The target is the DUF2508 domain-containing protein from Bacillota, shown here as a single chain that may be one domain of the full protein.

Target sequence: MDRPKSYYKEKTYRILEYVDILSNKIKGRKKTEEEKMMENLKRAHEEWKNKEIYFQWVTDPDLVDHAIYELEASKIKYIYLLKKVRERNIR

Starting binder sequence: SPRSRAENAARIAELEAEIDRLEAELQAKVDLLGPKLATFLRKFIVEGYDDEDKREEIEDDADDIRRTTNETFLVEAELEETEEALAAQ

Predicted complex (target, then binder):
Amino acid sequence: MDRPKSYYKEKTYRILEYVDILSNKIKGRKKTEEEKMMENLKRAHEEWKNKEIYFQWVTDPDLVDHAIYELEASKIKYIYLLKKVRERNIR
Amino acid sequence: SPRSRAENAARIAELEAEIDRLEAELQAKVDLLGPKLATFLRKFIVEGYDDEDKREEIEDDADDIRRTTNETFLVEAELEETEEALAAQ
């Protein structure tokens, strides 16, 4: 039985958050450049999805163009970062 | 010029099969996280990390969990792209 996509996202984020909190107690741990790139990619995806929500709910006609530009810009940033992560074969 | 109905149906079936494959891959990768987390927690909390070899082992397990979660994100990205392609049919 297929599970909703929100189940996978919530489960993996909770696990990663917990692991990061605990591993930070081991002094000297530094993020790699690959980890920073993955974080930027995940943040860009979240930003894009937030702009979809903003566009979906904007009611002020003076803000429609602003919502459209923000949505397109955030999507382009996400697609660019996804391409760069794939090019580096980051995991 | 529009494709034939048979060509459209074949393309849709290919995209639907790819979605099924990606969902199975996602499920399999997510299912790995529970046992990996349990092993990480046992080493970190129960066995302890008093020496450098123990700390390195715990950090390696944390990195494995991070790698697995990154892989799930990338599978989700492929799934999203494939779903968009299907919607465009």

Everything below, structures and outcomes alike, comes from computational prediction; no binding has been measured in a laboratory.

### Design 1: position 80

Q: The starting binder is the first baseline. Glu80 sits on its second helix. What happens when E80F replaces this acidic side chain with a large aromatic one?

A: The design ranks worse than the baseline, which stays as it is. In the baseline, Glu80 hydrogen-bonds to target His45, forms a salt bridge with target Lys49 and lies against target Trp48. Phe80 keeps only the Trp48 contact. Binder Glu76 picks up a salt bridge with target Lys9, but this does not rescue the ranking. A likely reason is that phenylalanine has no charge to offer Lys49.

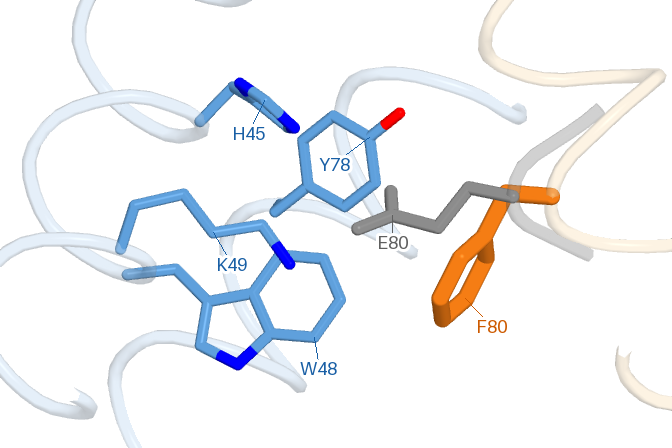
E80F beside target His45, Trp48, Lys49 and Tyr78, with the old side chain in gray, the new one in orange and the target's residues in blue. Throughout, dashed lines are the polar contacts of just the one model drawn; some don't hold up in repeat predictions, and the text doesn't count them.

### Design 2: positions 76 and 77

Q: Glu76 and Ala77 are neighbors on helix 2. What does the pair E76K + A77G do?

A: Predicted affinity is lower, and the baseline does not change. Glu76 originally makes only slight contact with target Lys5, Tyr8 and Lys9, whereas Lys76 lies against Lys9. Ala77 is packed against target Leu82, and Gly77 has only a faint contact there. Helix 1 also loses some packing, at Leu33, Phe40 and Leu41. Placing lysine beside lysine and trimming a nonpolar contact both look unfavorable, but the two substitutions come together, so neither can be singled out.

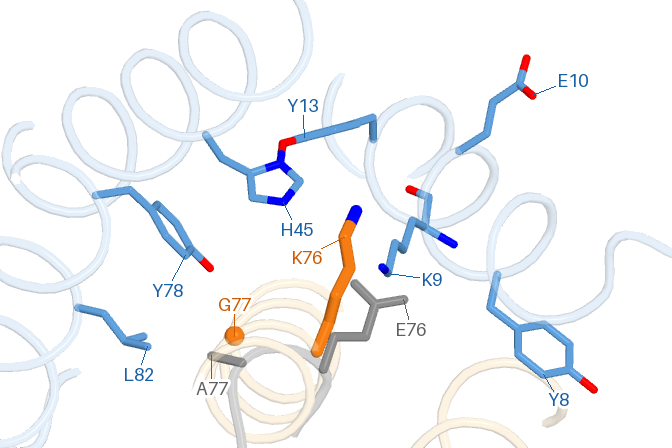
E76K and A77G near target Tyr8, Lys9, Glu10, Tyr13, His45, Tyr78 and Leu82.

### Design 3: position 23

Q: Glu23 lies on helix 1, near the start of the target chain. Does E23N, which removes its negative charge, matter?

A: It ranks about the same, so the baseline stands. Glu23 sits close to target Asp2, a pairing of like charges. Asn23 relieves that but makes no steady contact with the target. The likely reading is that a mild repulsion goes away and nothing takes its place.

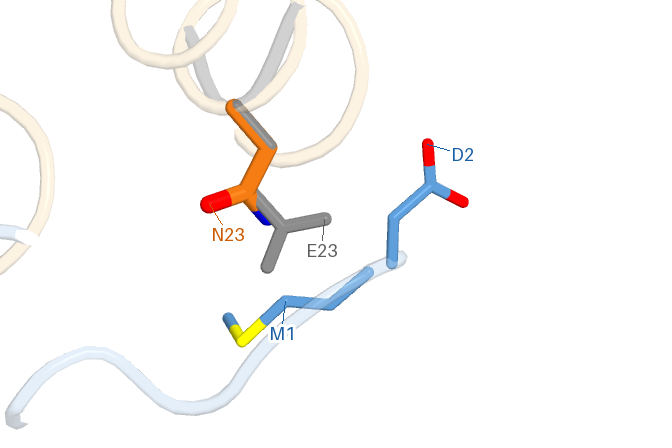
E23N near target Met1 and Asp2.

### Design 4: positions 67 and 81

Q: Arg67 and Glu81 are both on helix 2, well apart. What follows from R67V + E81F, which swaps two charged side chains for nonpolar ones?

A: The pair is predicted to destabilize the complex strongly, and the baseline is kept. Before the change, Arg67 rests against target Arg91 and Glu81 forms a salt bridge with target Arg86. Afterward the prediction settles on no reliable arrangement, so the new contacts cannot be read. Losing the negative charge opposite Arg86 may contribute, but the pair does not show which substitution does the harm.

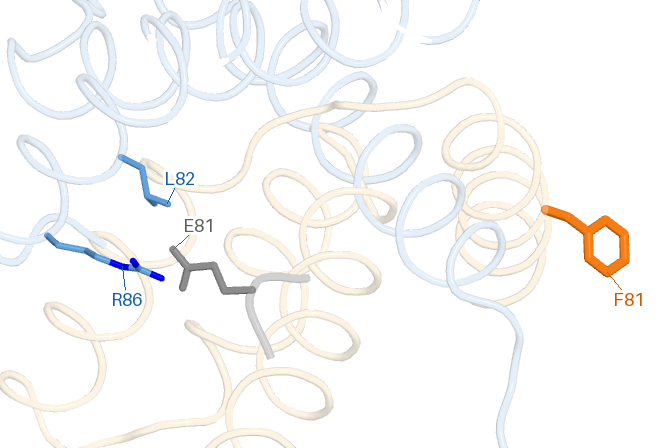
E81F, laid onto the earlier design's pose, near target Leu82 and Arg86.

### Design 5: positions 78 and 83

Q: Glu78 and Glu83 are on helix 2. What is the effect of E78D + E83R, one shortening an acid and the other reversing a charge?

A: Predicted affinity is essentially unchanged, and the baseline remains. Glu78 has only a marginal contact with target Arg86, while Asp78 forms a salt bridge with it. Glu83 starts with a salt bridge to target Lys5, and Arg83 puts a like charge there instead. Binder Asn70 also loses its packing against target Arg91. The gain at one position may offset the loss at the other.

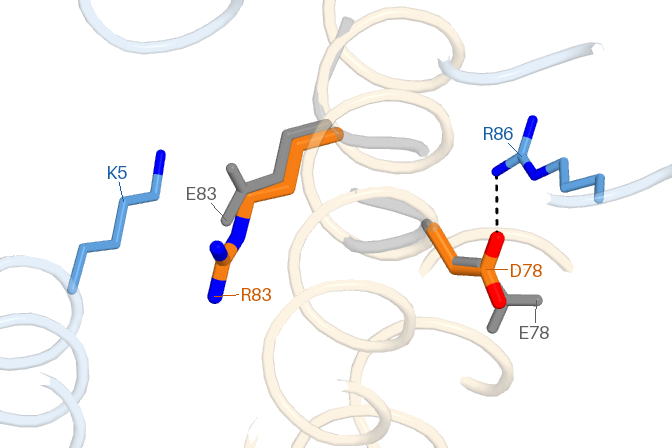
E78D and E83R near target Lys5 and Arg86.

### Design 6: position 67

Q: Arg67 returns on its own. Is R67K, which keeps the positive charge, any different from the baseline?

A: Hardly: the design ranks level with the baseline, which is retained. Lys67 lies against target Arg91 just as Arg67 does, although binder Asn70 loses its own contact with Arg91. The similar charge and length of the two side chains probably explain the small effect.

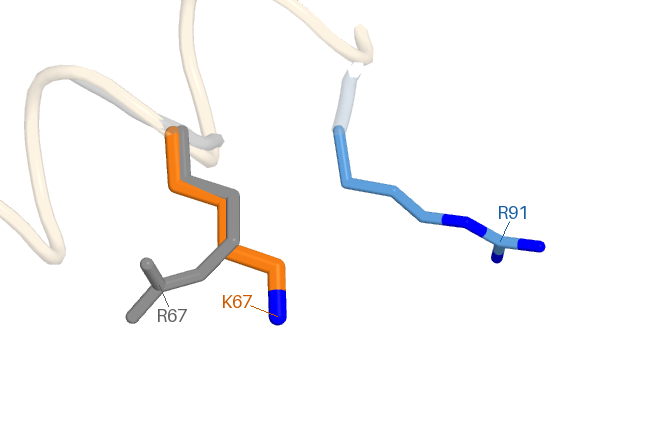
R67K near target Arg91.

### Design 7: position 27

Q: Gln27 is on helix 1. What does Q27N do, given that it keeps the amide but shortens the side chain?

A: It ranks better, and Asn27 becomes part of the baseline. Gln27 both hydrogen-bonds to target Tyr8 and packs against it; Asn27 keeps the hydrogen bond but loses the packing. Elsewhere, binder Glu59 now lies along target Lys27, and binder Glu84 forms a salt bridge with target Lys75. The local contacts alone do not explain the improvement.

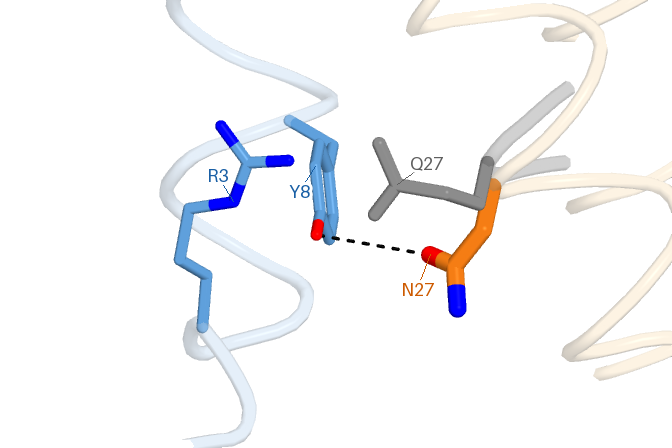
Q27N near target Arg3 and Tyr8.

### Design 8: position 71

Q: Glu71 is on helix 2, facing the target's last residue. What does E71Q do by removing its charge?

A: The design ranks about the same, and the baseline carries on unchanged. Glu71 has a salt bridge with target Arg91, while Gln71 has no lasting contact with the target. Asn70 also loses its packing against Arg91. The prediction seems to place little weight on this charge pair.

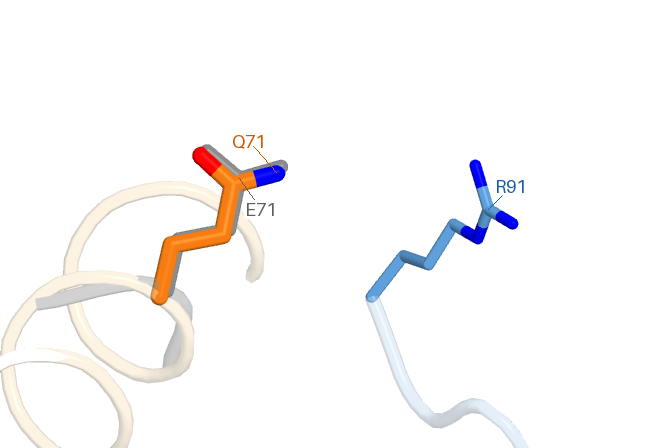
E71Q near target Arg91.

### Design 9: position 83

Q: Glu83 is tested alone this time. What does the charge reversal E83K do?

A: No real change in predicted affinity results, so the baseline stays. The salt bridge between Glu83 and target Lys5 disappears, and Lys83 finds no steady partner. This salt bridge appears to count for little in the ranking.

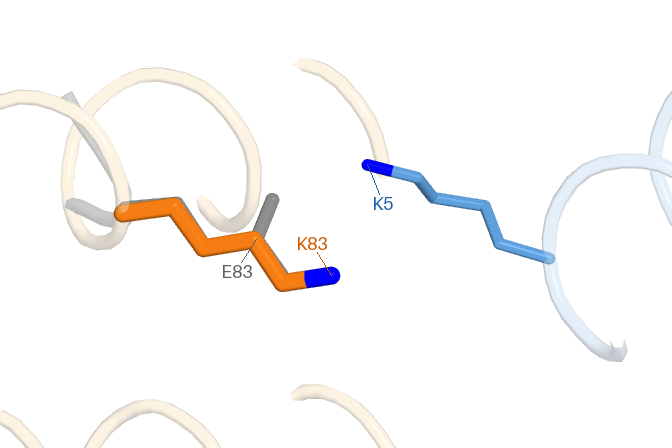
E83K near target Lys5.

### Design 10: position 77

Q: Ala77 sits on the target-facing side of helix 2. Can A77D place a charge there?

A: The substitution is predicted to destabilize the complex severely, and the baseline is untouched. Ala77 is small and nonpolar and packs against target Leu82. With Asp77 the model gives no trustworthy placement, so its contacts are unknown. A charged side chain is probably a poor match for a spot beside leucine.

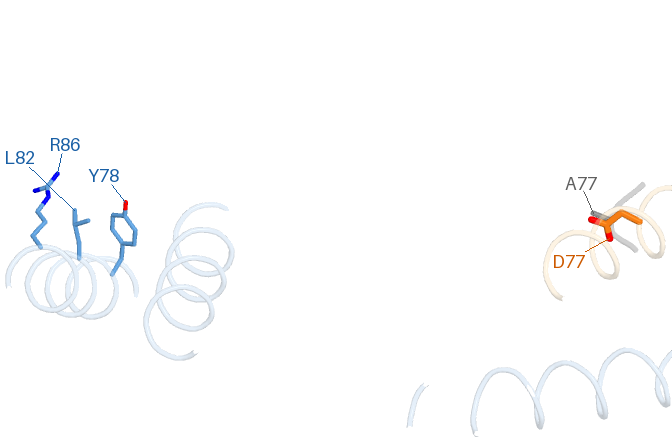
A77D near target Tyr78, Leu82 and Arg86.

### Design 11: position 80

Q: Glu80 has been tried as phenylalanine. What if E80A simply cuts the side chain back?

A: Predicted affinity falls, and the baseline holds. Ala80 makes no steady contact, so the hydrogen bond to target His45, the salt bridge to Lys49 and the packing on Trp48 all go. The Glu84 salt bridge with target Lys75 is lost as well. Alanine is too small and too nonpolar to replace what glutamate offers, which is consistent with the result for phenylalanine.

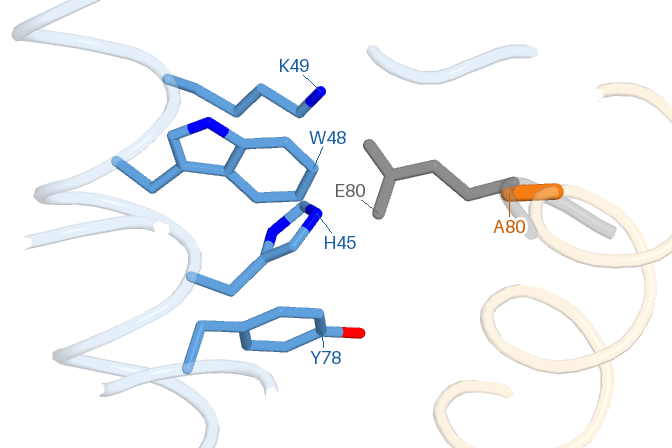
E80A near target His45, Trp48, Lys49 and Tyr78.

### Design 12: positions 59 and 81

Q: Glu59 and Glu81 lie toward opposite ends of helix 2. What does E59F + E81D do?

A: This design ranks lower, and the baseline is kept. Glu59 lies along target Lys27, while Phe59 shifts to target Ile26. Asp81 preserves the salt bridge with target Arg86. Farther along, Glu80 loses its packing on Trp48 and Glu84 loses its salt bridge with Lys75. Giving up a negative charge near Lys27 may be part of the cost, though the two substitutions are not separated.

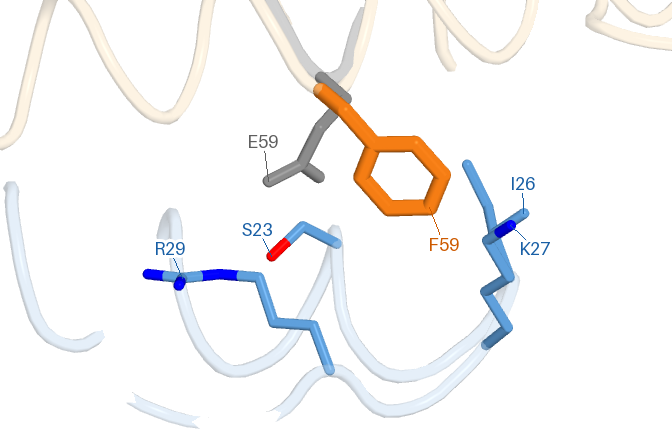
E59F near target Ser23, Ile26, Lys27 and Arg29.

### Design 13: position 84

Q: Glu84 is near the end of helix 2. Does E84D, with the same charge on a shorter side chain, alter the result?

A: It ranks about even with the baseline, which is not replaced. Glu84 has a salt bridge with target Lys75, and Asp84 has no steady contact. The shorter side chain may not reach, but the prediction scarcely registers the loss.

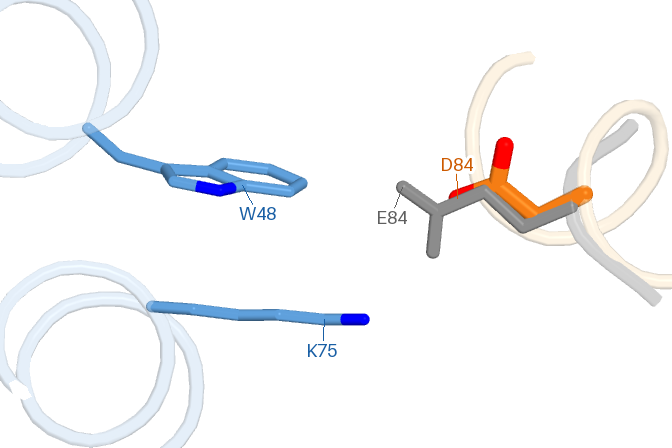
E84D near target Trp48 and Lys75.

### Design 14: position 69

Q: Thr69 is midway along helix 2. What does T69D bring by adding a negative charge?

A: It is predicted to stabilize the complex, and Asp69 joins Asn27 in the baseline. Thr69 packs against target Thr12 and Leu16. Asp69 keeps both contacts and adds a hydrogen bond to Thr12 and a salt bridge with target Lys42. Some neighboring contacts shift, including the loss of Asn27's hydrogen bond to Tyr8. The new opposite-charge pairing with Lys42 is the likeliest source of the gain.

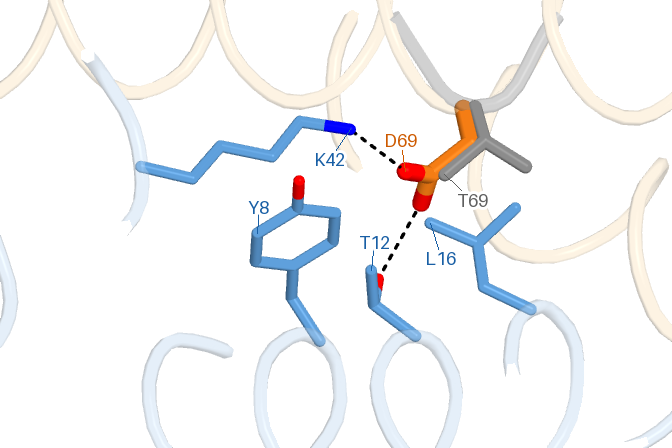
T69D near target Tyr8, Thr12, Leu16 and Lys42.

### Design 15: positions 50 and 55

Q: Asp50 is in the loop between the helices, and Arg55 is near the start of helix 2. What does D50L + R55F do by replacing two charged residues with nonpolar ones?

A: Predicted affinity rises, and both substitutions enter the baseline. Asp50 has no steady contact, whereas Leu50 packs against target Ile26. Arg55 touches only Ile26, while Phe55 spreads over Leu22, Ser23, Ile26 and Lys27. A few contacts are lost, among them those of Ile58 with Ile26 and Ile65 with Val19. Nonpolar side chains plausibly suit Leu22 and Ile26, but the credit cannot be divided between the two.

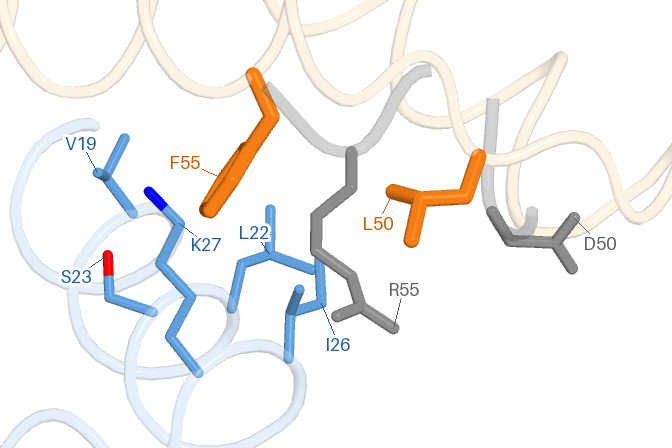
D50L and R55F near target Val19, Leu22, Ser23, Ile26 and Lys27, with the old binder laid onto the new pose.

### Design 16: positions 44 and 84

Q: Phe44 is on helix 1 and Glu84 on helix 2. What does F44Y + E84M do?

A: The ranking barely moves, and the baseline stays. Tyr44 packs against target Leu22 and Ile26 as Phe44 does. Met84 gives up the salt bridge with target Lys75 for faint contact with Trp48 and Lys75. Tyrosine keeps the aromatic ring, which probably explains why the packing at position 44 survives.

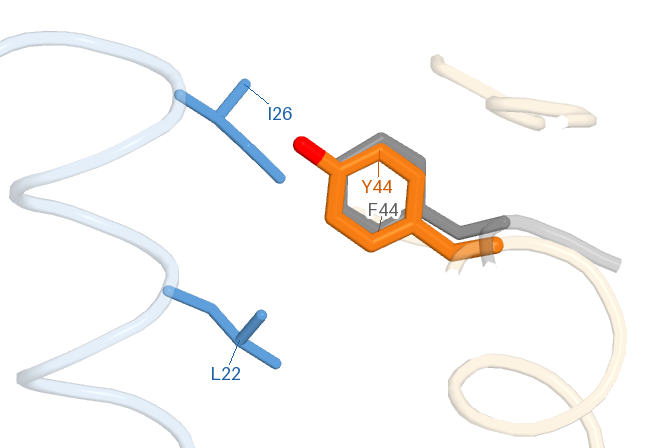
F44Y near target Leu22 and Ile26.

### Design 17: position 50

Q: Leu50 is now in the baseline's loop. Does L50W, a larger nonpolar side chain, do more?

A: It ranks worse, so Leu50 is kept. Trp50 still packs against target Ile26, and binder Glu52 gains a salt bridge with target Lys27. However, Phe40 loses its contacts with Leu22 and Ile26, and Leu41 loses Leu22. The bulk of tryptophan may disturb the packing around it.

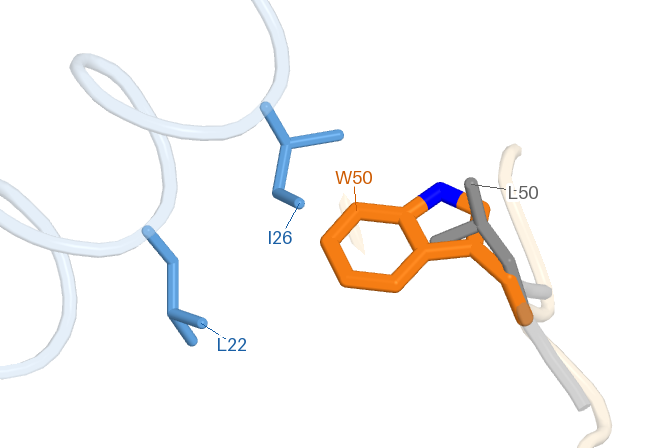
L50W near target Leu22 and Ile26.

### Design 18: position 72

Q: Thr72 is on helix 2. What does T72L do by adding nonpolar bulk?

A: Predicted affinity stays about level, and the baseline is not replaced. Thr72 has no steady contact in this baseline, and Leu72 only grazes target Lys9. Asn70 regains packing on Arg91 while Phe40 loses Ile26. With so little target surface in reach, the side chain probably has little to act on.

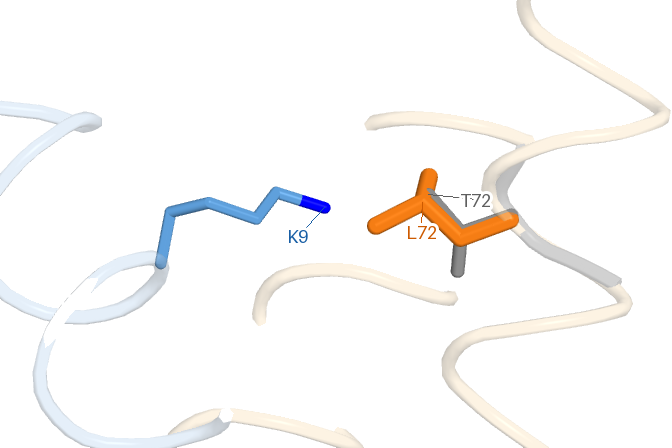
T72L near target Lys9.

### The best design

The overall best carries Q27N + T69D + D50L + R55F. It ranks far better than the starting binder, and its predicted interface is confident.

Final binder sequence: SPRSRAENAARIAELEAEIDRLEAELNAKVDLLGPKLATFLRKFIVEGYLDEDKFEEIEDDADDIRRTDNETFLVEAELEETEEALAAQ

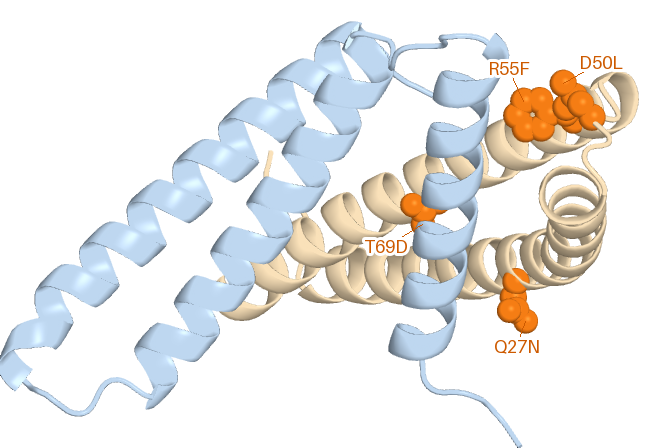
The whole final complex, with the target in pale blue, the binder in pale orange and the side chains that differ from the start as orange spheres.

### What this target wants from a binder

The predictions favor a binder that matches nonpolar patches with nonpolar side chains and places acids opposite selected lysines and arginines.

Around target Leu22 and Ile26, they favor Phe44, Leu50 and Phe55. Tyrosine is tolerated at 44, at least alongside E84M. Leucine at 50 ranks above tryptophan, so more bulk is not automatically better. The gain from Leu50 and Phe55 belongs to the pair.

On helix 2, Glu80 is the best-supported acid: both phenylalanine and alanine rank worse there, and neither can pair with Lys49. Asp69 is favored opposite Lys42. An acid at 81 suits Arg86, and one at 59 suits Lys27, but the evidence for both comes from paired substitutions. Position 77 calls for something small and nonpolar beside Leu82; aspartate is strongly disfavored, and glycine ranks worse in a pair.

Not every salt bridge earns its place. Losing those at 71, 83 or 84 changes little, and position 67 accepts lysine as readily as arginine. Positions 23 and 72 also look permissive for the substitutions tried. Asn27 is favored over Gln27, for reasons the contacts leave unclear.

The predictions therefore advise keeping Glu80 and Ala77, filling the Leu22 and Ile26 patch without overcrowding it, and not counting on a new charge pair to help simply because it forms.